Mutations in a minibinder against a Pseudomonas winged helix-turn-helix protein

The target was a winged helix-turn-helix domain-containing protein from Pseudomonas.

Target sequence: MNKKKADQTANHNHSPCHSTSAFAQRARILERLREGPADTLSLRCDLSVLMPAPRVLELKQRGFDIETHRISTIDENGTVHHGVALYVLREVAK

Starting binder sequence: MSLSEKEKKKQLLKEEIEKAEEYEKDFEEFYKEALKNGSEDDKEIRKKQYEFFKKMKEKYIKQLKELQ

In silico complex, binder last:
Amino acid sequence: MNKKKADQTANHNHSPCHSTSAFAQRARILERLREGPADTLSLRCDLSVLMPAPRVLELKQRGFDIETHRISTIDENGTVHHGVALYVLREVAK
Amino acid sequence: MSLSEKEKKKQLLKEEIEKAEEYEKDFEEFYKEALKNGSEDDKEIRKKQYEFFKKMKEKYIKQLKELQ
């Protein structure tokens, strides 16, 4: 039992082969960043966003103030990941 | 894990702890400002950012101790 079935039925611009639309991916990323910073590995694994960097660029182009930082992280297996992007949502234009 | 790998992980963790401390300090100040002047949405966003960097620092400190 790995996820709730939807109380969310909005699926209207769908036509994928095996991934969600870019619109849906951007919405998931933005919602997640309101809950705190997120790195690219977690966006891929937890939100099923295969290529987070293009989606974040699109959000920046749409006026969202997202900062990109670089961190190193050690995963549950002890593997080090260098230069991982960490995204932080900032206020717009203050 | 080889000694060389262990020393590389220790150095990496020390560097990441320093970065996390700087982020934690910066975002603590942003959170304090939001508490004084921010909307409710601003307060919640800033609180979560501050707590994230604090936890990241604590995680790396724990990992460093485990390598000692």

All structures here were modelled, and the effects on binding are predictions that have not been tested by experiment.

The first round combined F27I and F53R, and predicted affinity was much lower than for the starting design, which remained the incumbent. Phe27, on the binder's first helix, had rested on target Val88, and Phe53, on its second, on target Pro37 and Leu86. The variant could not be placed reliably. A smaller side chain and a new charge probably suited this nonpolar patch poorly, though their effects could not be separated.

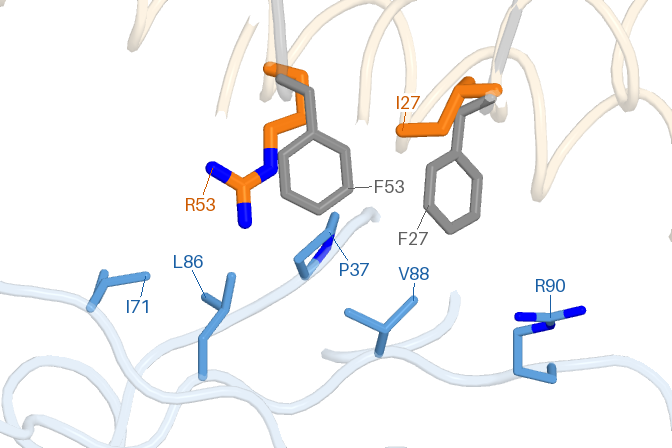
F27I and F53R are overlaid on the earlier pose, with old side chains gray, new ones orange, and target residues including Pro37, Leu86 and Val88 blue. Throughout, dashed lines are the polar contacts of just the one model drawn; the discussion ignores those that don't recur across predictions.

E16T with Y60S gave lower predicted affinity. In the incumbent, Glu16 and Tyr60 reached from different helices to hydrogen bond with the backbone of target Ser72. No dependable complex emerged for the variant, but threonine and serine, although polar, may have been too short to reach that strand.

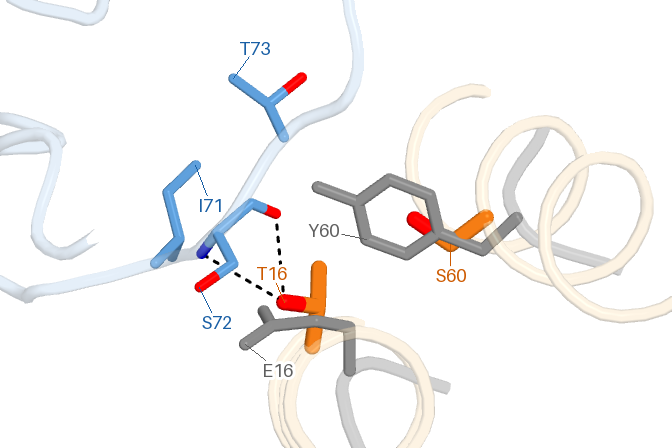
E16T and Y60S are shown beside target Ile71, Ser72 and Thr73.

Round three, D41E with K59R, left predicted affinity essentially unchanged, and the incumbent stayed. Binder Glu41 kept the salt bridge that aspartate had made with target Arg34, suggesting that either acid could serve. Neither lysine nor arginine at binder position 59 engaged the target steadily. Binder Arg46 gained a hydrogen bond to the backbone of target Arg90, without evident benefit.

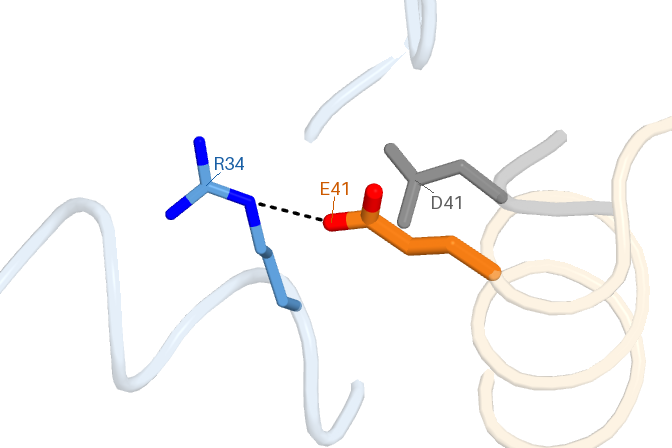
D41E is shown with target Arg34.

Next came K19W and Y23N, for which predicted affinity was far lower. Binder Lys19 had donated a hydrogen bond to the backbone of target Arg70, while binder Tyr23 both lay against target His69 and hydrogen bonded to it. The variant's position was uncertain. A rigid indole may have been a poor substitute for the flexible lysine, or asparagine too small to cover the histidine ring.

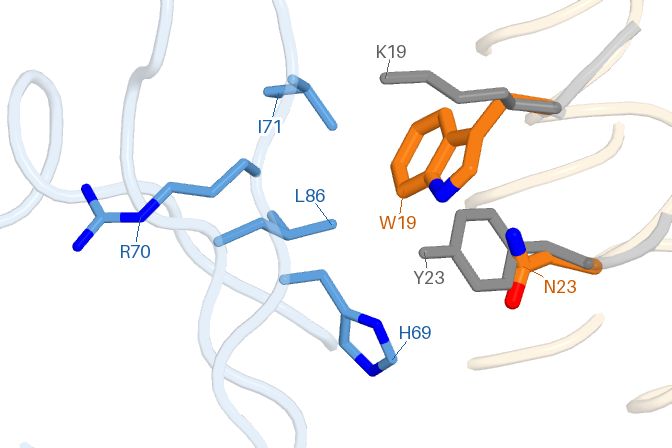
K19W and Y23N are superposed on the earlier pose near target His69, Arg70 and Ile71.

Pairing R46K with F53L also made predicted affinity much lower, and left no trustworthy binding mode. Binder Arg46 had sat close to the like charge of target Arg90, and lysine would have kept that charge. Leucine preserved the nonpolar character of binder position 53 but removed the ring lying on target Pro37 and Leu86. Shape may therefore have mattered there, though either mutation could have been responsible.

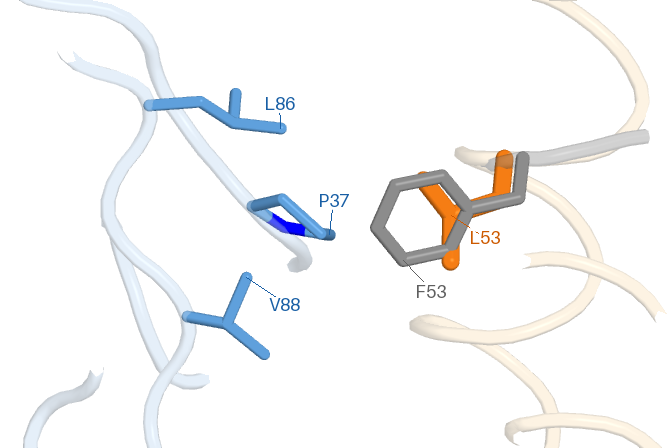
F53L is laid onto the earlier pose with target Pro37, Leu86 and Val88.

In round six, D42Y and I45Y lowered predicted affinity. Binder Asp42 had been near another acid, target Glu91, and binder Ile45 had only grazed target Arg34 and Leu89. Removing a like-charge pairing can help, but the bulky tyrosines may have been hard to accommodate. The model was too uncertain to show where they went.

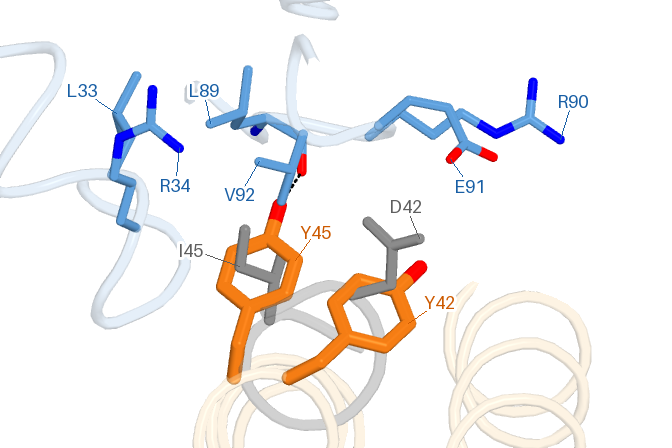
D42Y and I45Y appear with target Arg34, Leu89, Glu91 and Val92.

Round seven tried F30I alone, and predicted affinity was much higher, making this variant the incumbent. Position 30, on the binder's first helix, only brushed target Arg90 with either side chain, so its own contacts did not explain the gain. Binder Arg46, however, now hydrogen bonded to the backbone of target Leu89 and Arg90. Replacing the ring with a smaller side chain may have let that arginine settle against the target.

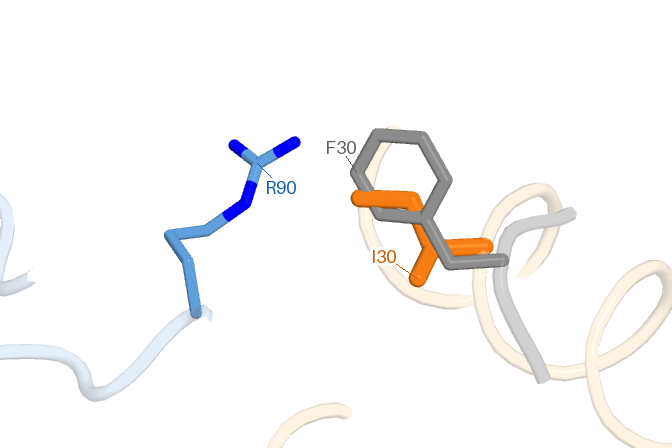
F30I is shown next to target Arg90.

With F30I carried forward, E16Y and D41A gave far lower predicted affinity. The incumbent's Asp41 made only glancing contact with target Val92, whereas its Glu16 lay against target Ser72 and bonded to its backbone. That made the loss of the glutamate the likelier cause, but the mutations came together and yielded no credible complex to inspect.

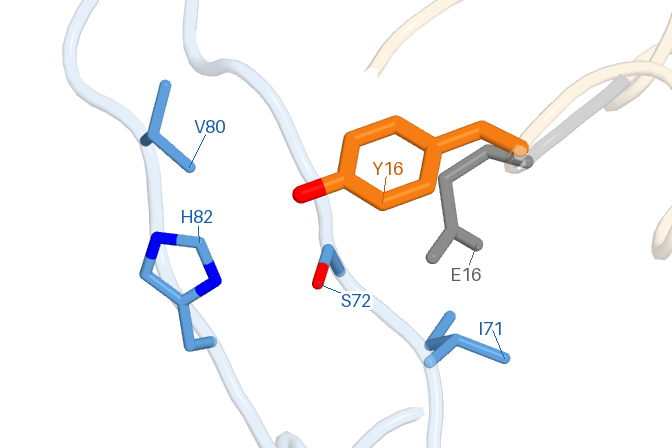
E16Y is overlaid on the earlier pose among target Ile71, Ser72, Val80 and His82.

D42F and R46Y followed, and predicted affinity was again much lower. Binder Asp42 had packed against target Val92, which the phenylalanine scarcely reached. Binder Tyr46 leaned on target Arg90 and kept the hydrogen bond to its backbone, but lacked the arginine's bond to target Leu89. Aromatic rings seemed a poorer match for this stretch of exposed backbone, where a guanidinium group can bridge neighbouring carbonyls.

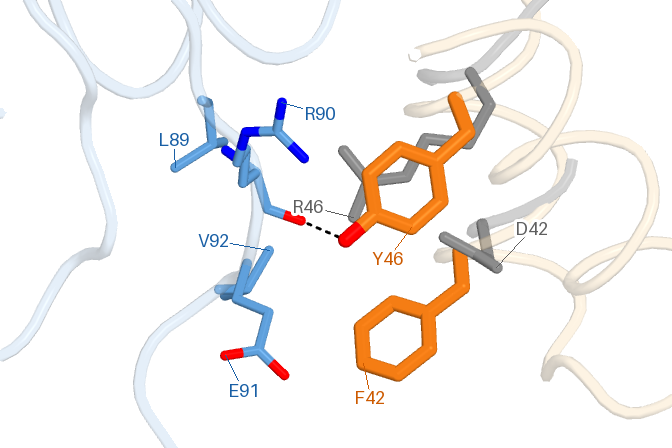
D42F and R46Y are drawn with target Leu89, Arg90, Glu91 and Val92.

For F52I with Y60H, in round ten, predicted affinity fell far below the incumbent's. Binder Phe52 had shared target Pro37 and Leu86 with the adjacent phenylalanine, and binder Tyr60 had reached the backbone of target Ser72. Without a reliable placement the cause remained open, but isoleucine offers less flat surface to a proline ring, and histidine has a shorter reach than tyrosine.

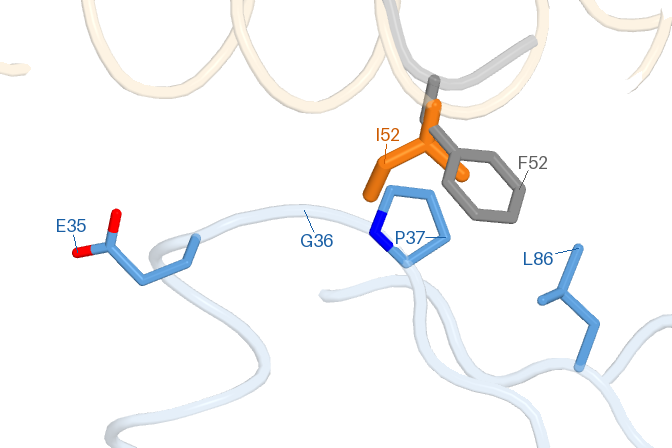
F52I is superposed on the earlier pose beside target Gly36, Pro37 and Leu86.

The combination of R46H and F52D had much lower predicted affinity, with no well-defined binding mode. Aspartate would have brought a charge to where binder Phe52 covered target Pro37 and Leu86, nonpolar residues that cannot repay the cost of desolvating it. Histidine was probably also too short to reproduce the bonds from binder Arg46 to the backbone of target Leu89 and Arg90.

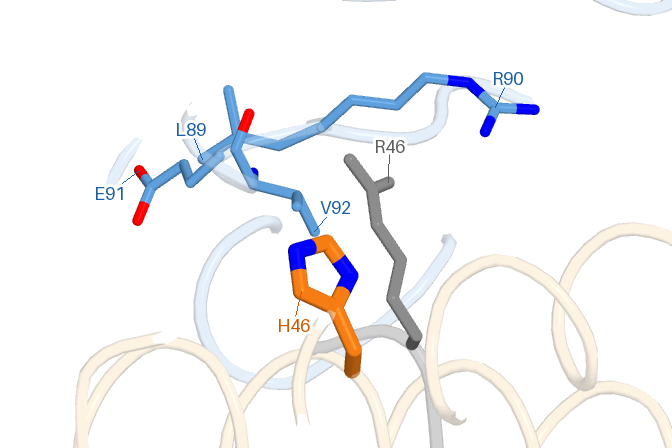
R46H is shown along target residues Leu89 to Val92.

Round twelve introduced Q49W and Y60Q, and predicted affinity came out lower. Binder Gln49 had touched target Pro37 and Val88 and hydrogen bonded to the backbone of Leu89. Tryptophan lay against target Pro37, Leu89 and Arg90 without that bond, and binder Gln60 lacked the tyrosine's bond to target Ser72. Binder Leu12 gained contact with target His82, but binder Arg46 lost its bond to target Leu89, and binder Lys48 its salt bridge to target Glu35. The new packing apparently did not make up for these polar contacts.

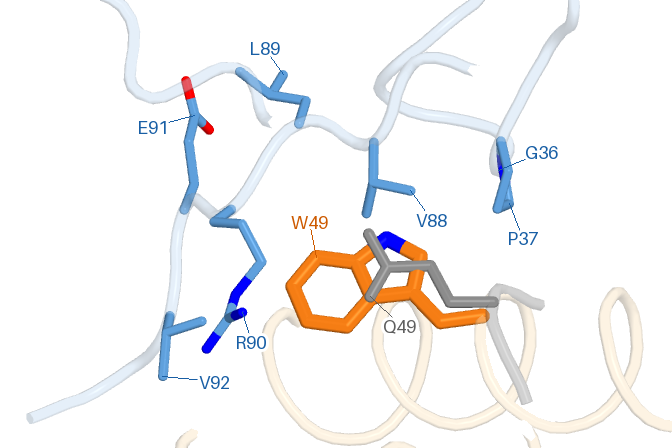
Q49W appears with target Pro37, Val88, Leu89 and Arg90.

When R46W accompanied Y60Q, predicted affinity was far lower than the incumbent's. Binder Trp46 rested on target Arg90 and Glu91 but made none of the arginine's backbone hydrogen bonds, and binder Gln60 again hardly reached target Ser72. Binder Ile45 also came away from target Arg34. As in the previous round, surface contact seemed a poor exchange for bonds to the target's main chain.

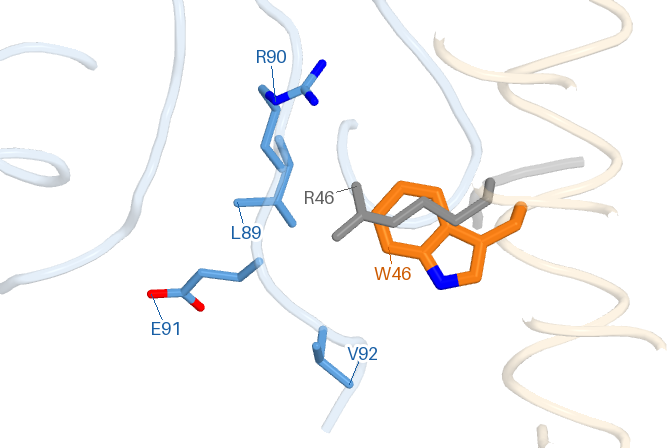
R46W is drawn beside target Leu89, Arg90, Glu91 and Val92.

E16V and K48W together lowered predicted affinity sharply. Valine's side chain could not replace the hydrogen bond from binder Glu16 to target Ser72, nor could tryptophan replace the salt bridge from binder Lys48 to Glu35 on a target helix. Either loss might explain the result, as the variant could not be positioned with any certainty.

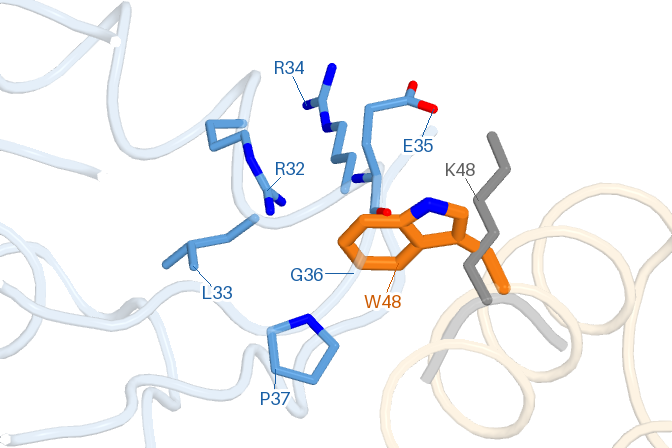
K48W is laid onto the earlier pose near target Arg34, Glu35 and Pro37.

Round fifteen brought Y23M and I45L, and predicted affinity was higher, so both entered the incumbent. Binder Met23 stayed against target His69 without the tyrosine's hydrogen bond, suggesting that packing was enough there. Binder Leu45 kept contact with target Arg34 but gave up Val92. Elsewhere, binder Asp26 formed a salt bridge with target Arg90, which may have contributed, although neither mutation could be credited alone.

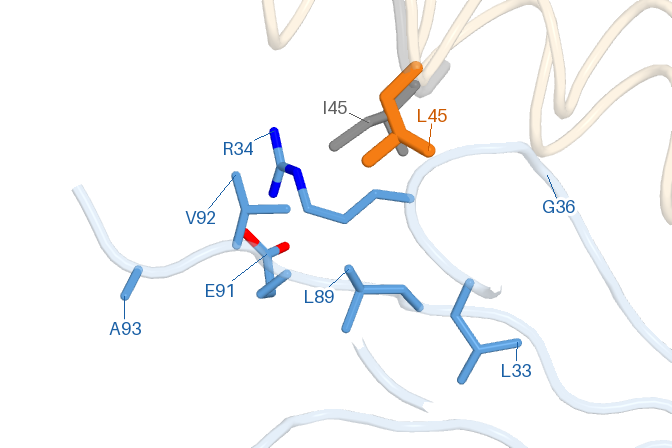
I45L is shown among target Arg34, Leu89 and Val92.

D42E was then paired with the reversion L45I, and predicted affinity was higher still. This variant became the incumbent, retaining Met23 and Ile30. Binder Asp42 had only skimmed target Val92, whereas the longer glutamate lay along both Val92 and Lys94, and binder Ile45 again spanned target Arg34 and Val92. Binder Ser39 gained a hydrogen bond to the backbone of target Lys94, binder Asp41 a salt bridge with target Arg34, and binder Arg46 contact with target Val92. Together the mutations appeared to fit the binder more closely to the target's C-terminal loop.

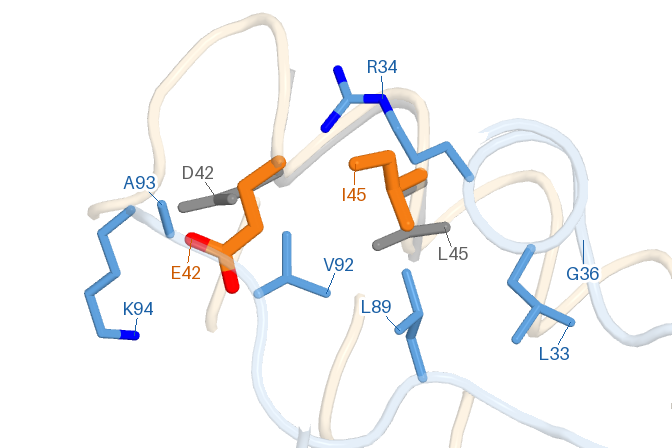
D42E and L45I are drawn with target Arg34, Val92, Ala93 and Lys94.

With L13F and E16W, predicted affinity was much lower. The incumbent's Leu13 sat on target Ile74, and its Glu16 lay across target Ile71 and Ser72, bonding to the latter's backbone. No convincing complex was obtained. Larger rings on successive helical turns may have crowded this strand, in addition to removing the glutamate's bond.

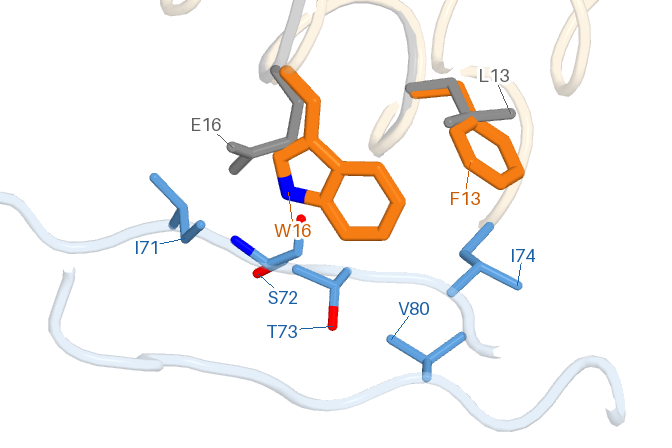
L13F and E16W are overlaid on the earlier pose with target Ile71, Ser72, Ile74 and Val80.

Round eighteen combined R46L and K48T, giving far lower predicted affinity. Binder Arg46 had bonded to the backbone of target Arg90 and touched Val92, while binder Lys48 had paired with target Glu35. The variant's placement was unreliable, but the shorter, uncharged side chains presumably could not maintain those polar interactions.

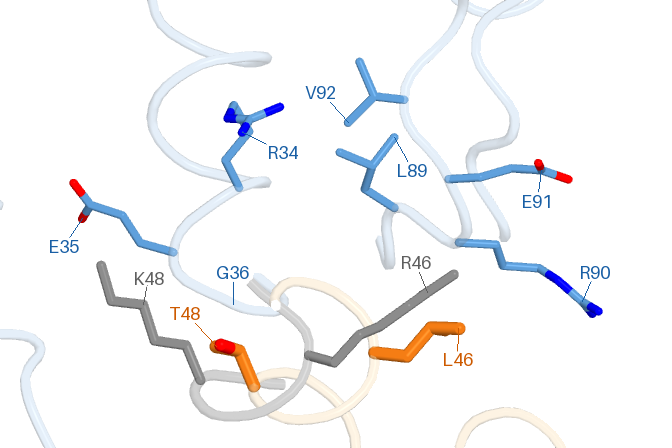
R46L and K48T appear with target Glu35, Arg90 and Val92.

The best design overall was the incumbent from round sixteen, which differed from the start by Y23M, F30I and D42E. Its interface was modelled with confidence, and its predicted affinity was much higher than that of the starting design.

Final binder sequence: MSLSEKEKKKQLLKEEIEKAEEMEKDFEEIYKEALKNGSEDEKEIRKKQYEFFKKMKEKYIKQLKELQ

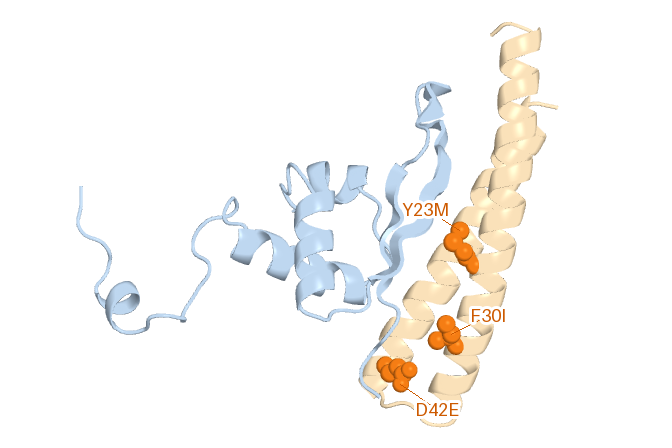
The whole final complex is shown with the target pale blue, the binder pale orange, and the side chains changed by Y23M, F30I and D42E as orange spheres.

For this target, the predictions favored a nonpolar centre, with binder Phe27, Phe52 and Phe53 covering the patch formed by target Pro37, Leu86 and Val88. Binder Leu12 and Leu13 lay on target Ile74, and binder Met23 on target His69. Around these, the preferred side chains were long and able to hydrogen bond with the target's backbone: binder Glu16 and Tyr60 to target Ser72, binder Lys9 and Lys19 to target Gly78 and Arg70, and binder Arg46 and Gln49 to target Arg90 and Leu89. Binder Asp26, Asp41 and Lys48 supplied charges complementary to target Arg90, Arg34 and Glu35, respectively.

The models also favored isoleucine over phenylalanine at binder position 30, the only mutation tested alone, and glutamate at 42 together with isoleucine at 45 against the target's C-terminal loop. They disfavored variants that put charges or smaller side chains in the aromatic centre, shortened the residues reaching the target's backbone, or exchanged those residues for bulky rings. Because these losses all came from paired mutations, they supported the overall pattern more firmly than a rule for any single position.